Side-chain recognition between a nanobody and a bacterial cupin

The target was a bacterial cupin with the sequence: MHDMTAIAAELAELRLDAPTPDAMMDCMRVLETFNQCALGVIRFAGVTPWERHPDDEFLYVLEGAVELTVLADGQRRCEALAAGCAGVVPAGAWHRQSAPGGVALIYVTSREGTEHSDAETP

The starting binder was a nanobody, numbered here sequentially along its chain: EVQLVESGGGLVQPGGSLTLSCAASGSLFAMMKPAWYRQAPGKKRELVAGIRPSGKQKYMDSVKGRFTISRDNAKNSVYLQMNSLRAEDTAVYYCAARFKILNLDWFRYWGQGTLVTVSS

Computed backbone of the complex, before any changes:
């Protein structure tokens, strides 16, 4: 049993443009294995790389906000998720998260097989 | 925060040797997995060699036995010793460093590249 709000409050904010060793070690808590995925909580600020996962990914925002960009079915969808909002990234879809003001969120994400792209558009 | 600067590239004859150096800035380098990549004209960038913080090495098949990667954490540096060079080793060589937080692979840094030309 996990108190997600309490866990999020304990996490350091990983600033992606200026990471520190302490934040890298303390920004994230893996809580459970869920099928092929991990369930956890992470706190970060900035823009993530483009990623795609072999499984569907669930995201739920606990604090702050994140703009989720998903490339699926030949389309680019951008949605802002504020605290209390959830989203699902379909398996295999390239996606990127932008949280310039910071976000703490629950994730359920593939434990293995994640791909990254350095290109501006994957 | 992390900056990578390569040096040591140049023109060399087949069968010759070169040592590439990569100087890193920033406090995070000791936690990272540095690597050397290369990109020949018209080809995709490919991993050449990597070394973990523990010192454990990895090489692509075509360079095993000829190339050696090493690191010096006190100097924040990584090296690629290239021996028995062949024309097909001609490429721009890039120093890279990566840090994973569990399954998160969000920190990837690249140097500007150094050209290695193997030609008679």
């Amino acid at each position: 049993m996990h108190d997600m709000t309490a866990i999020a409050a304990e996490l350091a904010e990983l600033r992606l443009d200026a990471p520190t060793p302490d934040a890298m070690m303390d920004c994230m808590r893996v809580l459970e294995t869920f099928n092929q995925c991990a369930l956890g909580v992470i706190r970060f600020a900035g823009v993530t790389p483009w990623e795609r996962h072999p499984d569907d990914e669930f995201l739920y925002v606990l604090e702050g906000a994140v703009e989720l960009t998903v490339l699926a079915d030949g389309q680019r969808r951008c949605e802002a998720l504020a605290a209390g909002c959830a989203g699902v990234v379909p398996a295999g879809a390239w996606h990127r998260q932008s949280a310039p003001g910071g976000v703490a969120l629950i994730y359920v994400t593939s434990r293995e097989g994640t791909e990254h792209s350095d290109a501006e558009t994957p | 925060e992390v900056q990578l600067v390569e040096s040591g590239g140049g023109l060399v004859q087949p069968g010759g040797s070169l040592t590439l150096s990569c100087a890193a800035s920033g406090s995070l380098f000791a936690m990272m997995k540095p690597a050397w990549y290369r990109q020949a004209p018209g080809k995709k960038r490919e991993l050449v060699a990597g070394i973990r913080p523990s010192g454990k090495q990895k090489y692509m098949d075509s360079v095993k036995g000829r190339f050696t990667i090493s690191r010096d954490n006190a100097k924040n540096s990584v090296y690629l010793q290239m021996n028995s060079l062949r024309a097909e080793d001609t490429a721009v060589y890039y120093c890279a460093a990566r840090f994973k937080i569990l399954n998160l692979d969000w920190f990837r840094y690249w140097g500007q590249g150094t050209l290695v030309t193997v030609s008679s």

All structures and binding outcomes were computed, and none was measured.

The first mutant carried M31F in CDR1, and its predicted binding showed a loss relative to the starting design. The binder's M31 had rested against P21, in a helix of the target. Phenylalanine is also hydrophobic, but its rigid ring may have fitted less easily than a flexible methionine. The mutant could not be placed reliably on the target, and the starting design was kept.

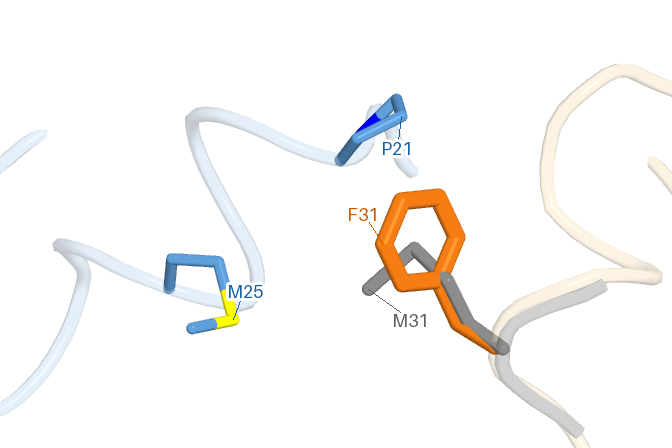
M31F beside target P21 and M25, with the old side chain in gray, the new one in orange and target residues in blue. Dashes in these pictures mark polar contacts in a single prediction; some don't hold up in repeat predictions, and the text doesn't count them.

With F99N and R108H together in CDR3, affinity was expected to decrease. The binder's F99 had lain against target M24, while R108 had met target H116 and formed a salt bridge with D118. The new contacts were uncertain, but asparagine offers a methionine little nonpolar surface, and a short, mostly neutral histidine is a poor partner for a carboxylate. Either mutation could have been responsible.

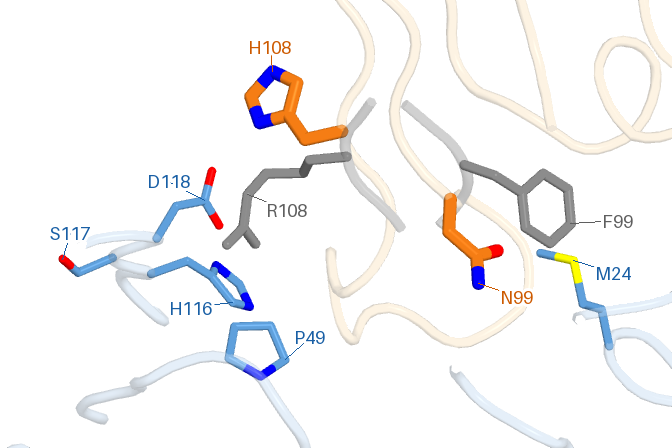
R108H and F99N with target M24, P49, H116 and D118.

Given I101R and N103G, the binder was predicted to hold the target less avidly. Its I101 had touched target M24, and N103 had made a hydrogen bond to the backbone of target S110. No dependable arrangement emerged for the mutant. A charge beside the methionine, the loss of an amide and a looser loop were all plausible costs.

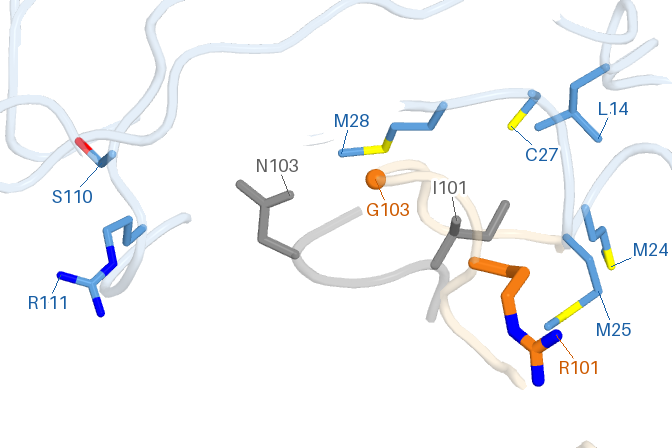
I101R and N103G, laid onto the earlier design's pose, with target M24, M28, S110 and R111.

Put simply, I101L with F107P made the modelled binder stick far less tightly. Whereas I101 had touched only target M24, the ring of F107 had lain across a hydrophobic patch of target L14, L16, P19 and M24. Proline would cover little of that patch and would constrain the CDR3 backbone. It looked the more disruptive mutation, although the complex was poorly defined and a share for I101L could not be excluded.

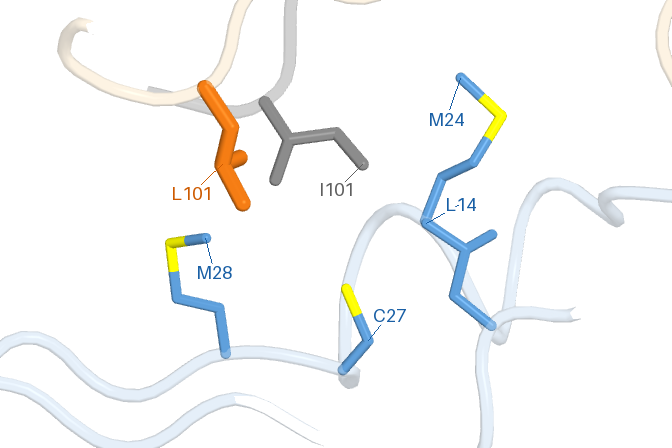
I101L with target L14, M24, C27 and M28.

Binding was next computed for the F107Y mutant, and the result was a large loss against the best design so far, still the starting sequence. The mutation added only a hydroxyl to the ring that had contacted target L14, L16, P19 and M24. Where the tyrosine settled was unclear. This nonpolar patch probably had no room for the extra atom, or no hydrogen bond to repay its removal from water.

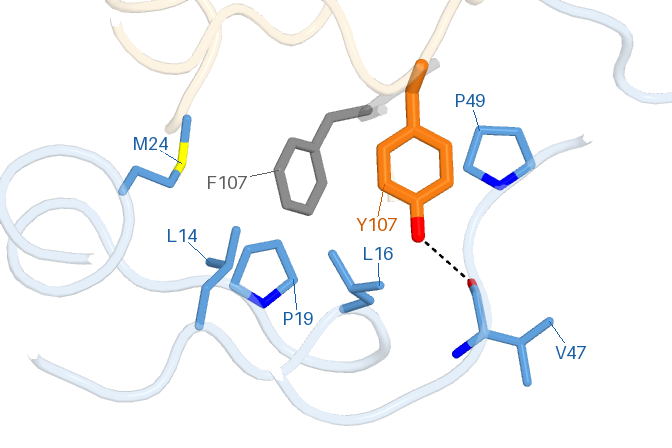
F107Y with target L14, L16, P19 and M24.

When P34M in CDR1 was paired with R108M, predicted affinity fell steeply. The binder's P34 had made no lasting contact with the target, so any effect there was probably on the nanobody's own shape. Methionine at 108 could in principle still lean on target H116, but it had no charge to offer D118. Neither methionine could be located with confidence at the interface, and their effects were not separated.

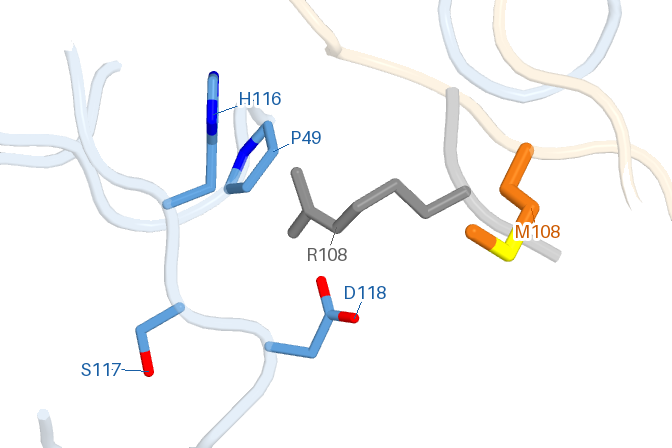
R108M with target P49, H116, S117 and D118.

With L28N in CDR1, the binder was expected to bind far less avidly. The leucine had spanned target P19, T20, P21 and M24, where a loop runs into a helix. Asparagine is close to leucine in size, so the likely fault was polarity, since proline rings and methionine give an amide little in return for shedding water. The modelling offered no trustworthy view of the new contacts.

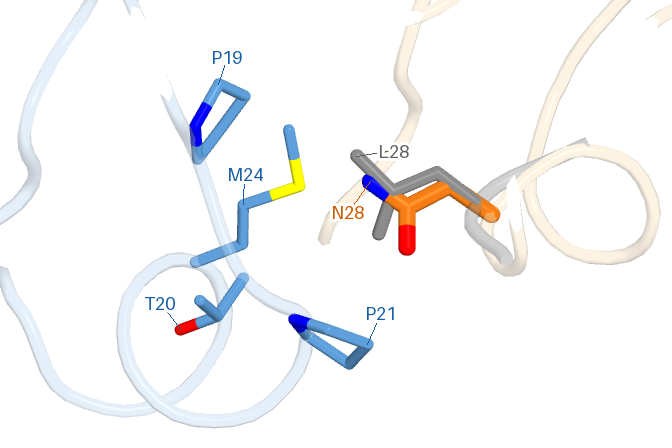
L28N, laid onto the earlier design's pose, with target P19, T20, P21 and M24.

In plain terms, N103Y with Y109N, both in CDR3, loosened the predicted grip. The first mutation put a bulky ring in place of the residue that had hydrogen-bonded to the backbone of target S110. The second removed a tyrosine that had only grazed target P19 but might have supported the binder's loop. With no settled complex to inspect, crowding and lost support both remained possible.

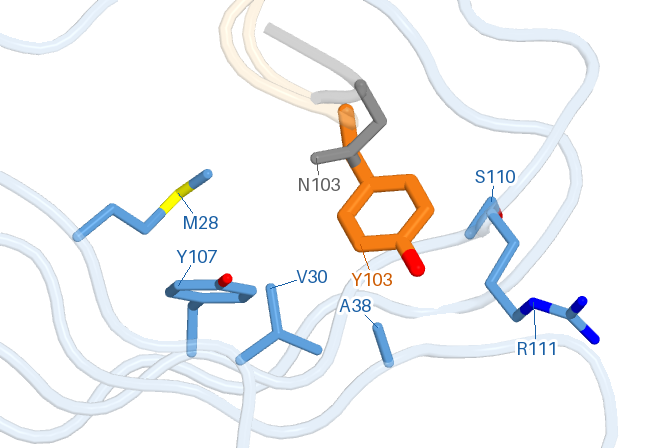
N103Y with target M28, Y107, S110 and R111.

For the mutant combining D105Q and W106T, computed binding fell far below that of the best design so far. The binder's D105 had lain against target H116 and hydrogen-bonded to it through its own backbone. W106 had nestled among target L16, I42, F44, T48 and P49 while hydrogen-bonding to E51. Threonine seemed much too small to fill that pocket, but the mutant's placement was doubtful and D105Q may have added to the loss.

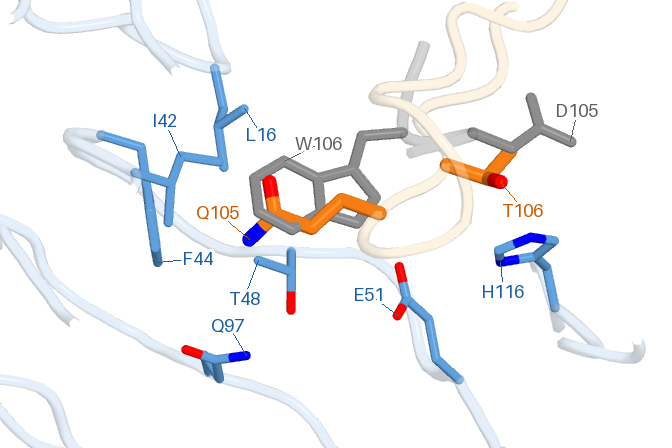
W106T and D105Q with target L16, I42, F44, E51 and H116.

With I101G alone, affinity was predicted to decrease. Glycine removed the side chain that had met target M24 and gave the backbone more freedom. No reliable binding geometry was obtained, so the isoleucine may have mattered as a hydrophobic contact, as a brace for CDR3, or as both.

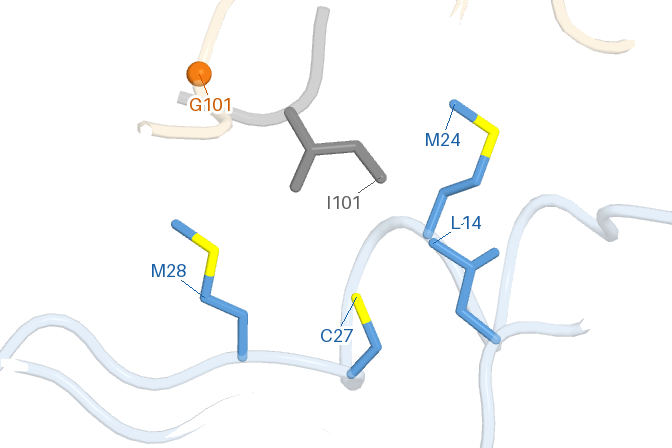
I101G with target L14, M24, C27 and M28.

Carrying N103G and D105E, the binder was modelled as binding less avidly. The original residues had formed hydrogen bonds with the backbone of target S110 and with target H116, respectively, and the fate of those bonds could not be determined. Glutamate preserved the negative charge, so the cost presumably came from its added length, from the glycine at 103, or from the combination.

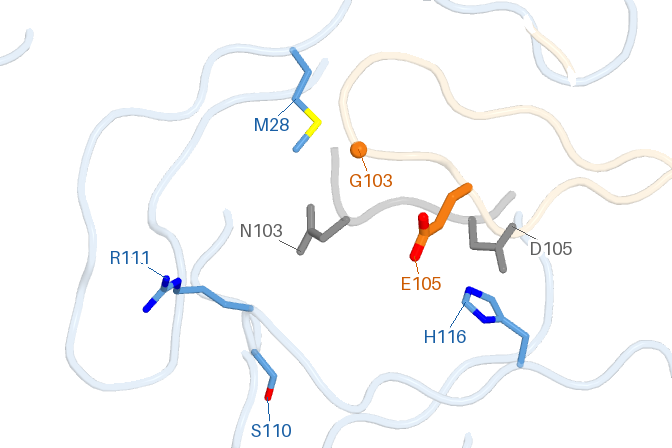
N103G and D105E, laid onto the earlier design's pose, with target M28, S110, R111 and H116.

D105N by itself made the binder stick less tightly in the prediction. Asparagine kept nearly the shape of aspartate, and the hydrogen bond to target H116 had come from the backbone, so the old contacts did not readily explain the loss. The new ones were unresolved. The charge may have helped near the histidine or steadied the loop. The starting design remained the best design so far.

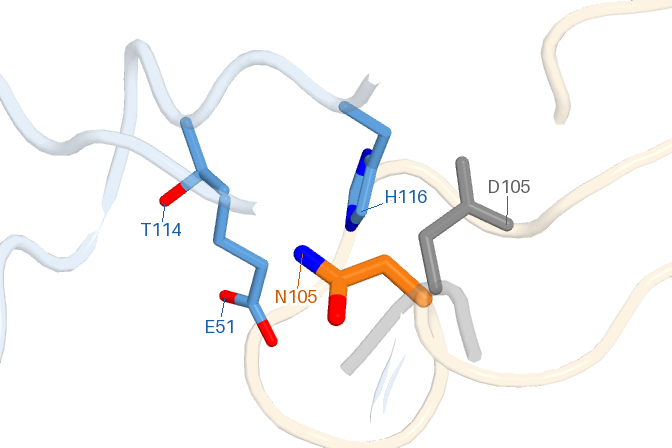
D105N with target E51, T114 and H116.

The W106G mutant was examined next, and the outcome was a large loss of predicted binding. Removing the indole took away both the surface that had met target L16, I42, F44, T48 and P49 and the hydrogen-bond donor for E51. Although the mutant had no well-defined position on the target, this single mutation suggested that the tryptophan was an anchor, suited to a mostly nonpolar pocket with an acidic residue at hand.

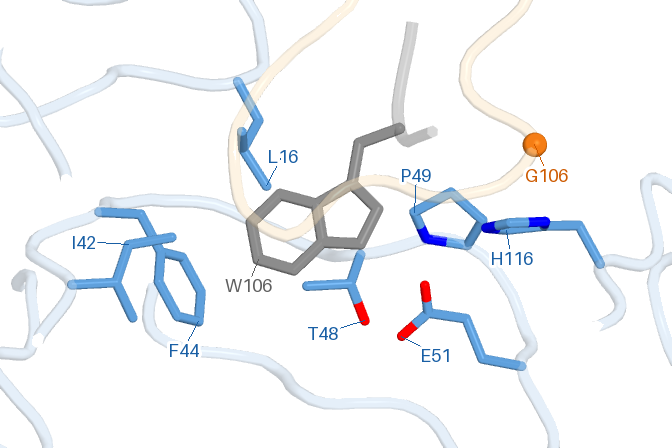
W106G, laid onto the earlier design's pose, with target L16, I42, F44, T48, P49 and E51.

When L104V and R108K were introduced together, affinity was expected to increase. L104 had leaned on target M28, whereas V104 lay against target P49, E51 and H116. K108 kept the salt bridge with target D118 and gave up the arginine's contact with H116. Elsewhere, the binder's M31 gained a contact with target M25, L102 reached target Y107, and N103 hydrogen-bonded to the backbone of target R111, while I101 left target M24. These scattered shifts suggested that the smaller side chains let CDR3 seat itself differently, although neither mutation could be credited alone. Both were carried forward in the new best design so far.

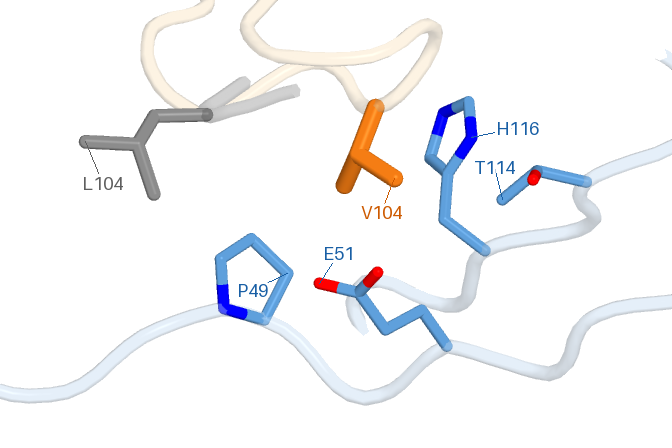
L104V, with the old binder laid onto the new pose, beside target P49, E51, T114 and H116.

With R52T added in CDR2, the binder was predicted to bind about as avidly as before. Neither arginine nor threonine made a persistent contact with the target, which probably explained why a change in both size and charge mattered so little. The mutation was not kept.

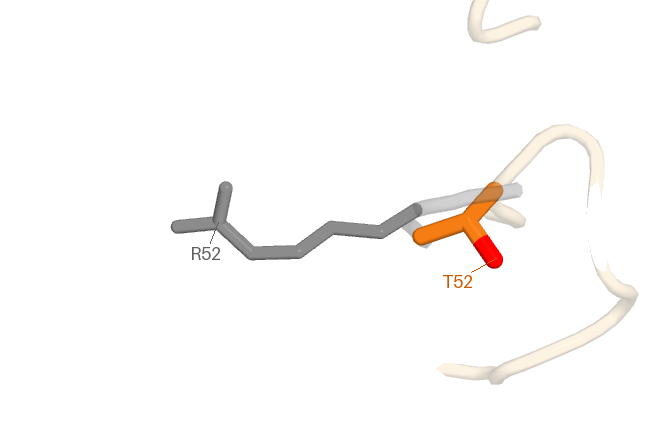
R52T, with no target residue near enough to be drawn.

Put simply, F107L made the modelled binder stick more tightly than the best design so far. In that design F107 had contacted target L14, L16 and P19, and the leucine kept L16 and P19 while exchanging L14 for M24. The binder's I101 also gained contacts with target M28 and I42, while W106 lost one with target L14. Leucine brought neither the hydroxyl of tyrosine nor the backbone constraint of proline, and its compact nonpolar side chain may have let neighboring residues settle closer. The mutation was kept.

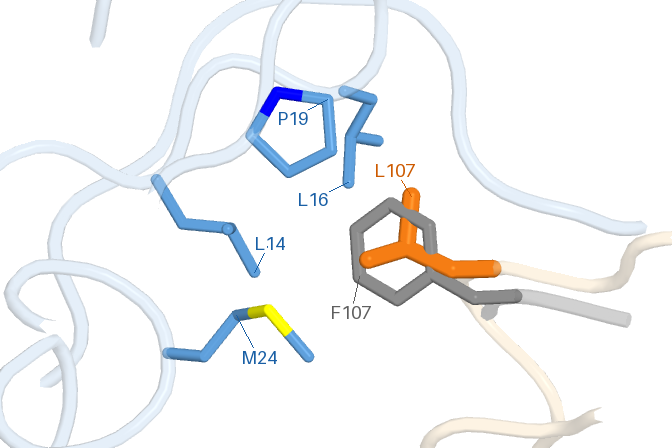
F107L with target L14, L16, P19 and M24.

The best design overall carried L104V, F107L and R108K. Its predicted binding was far better than that of the starting design, and its interface was modelled with moderate confidence. Its sequence was: EVQLVESGGGLVQPGGSLTLSCAASGSLFAMMKPAWYRQAPGKKRELVAGIRPSGKQKYMDSVKGRFTISRDNAKNSVYLQMNSLRAEDTAVYYCAARFKILNVDWLKYWGQGTLVTVSS

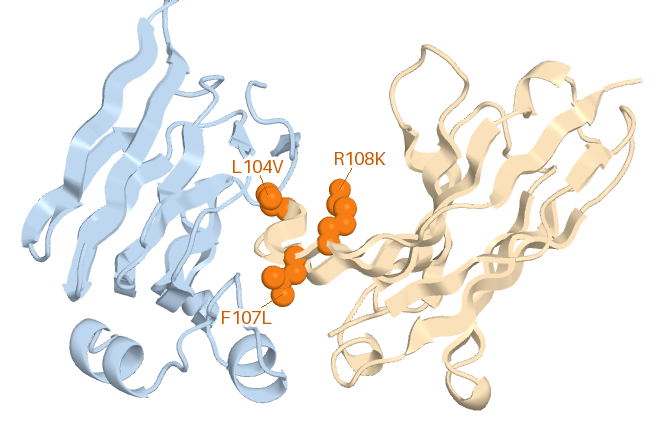
The whole final complex, with the target in pale blue, the binder in pale orange and the side chains changed by L104V, F107L and R108K as orange spheres.

For this target, the predictions favored a largely hydrophobic interface carried by CDR3 and supported by CDR1. They favored tryptophan at binder position 106, filling the pocket around target I42 and F44 and bonding to E51, and leucines at 28 and 107, covering the surface around target P19 and M24. The binder's nonpolar M31, F99, I101 and L102 extended that cover over target M24, M25 and M28, although L102 was never varied. A compact valine at 104 was favored in company with lysine at 108, whose positive charge paired with target D118. Aspartate was preferred at 105, beside target H116, as was asparagine at 103, bonding to the target backbone, though 103 was changed only in double mutants.

The predictions disfavored polar groups at binder positions 28 and 107, loss of the side chain at 101 or 106, phenylalanine at 31 and a neutral amide at 105. Less directly, the double mutants argued against proline at 107 and against giving up the positive charge at 108.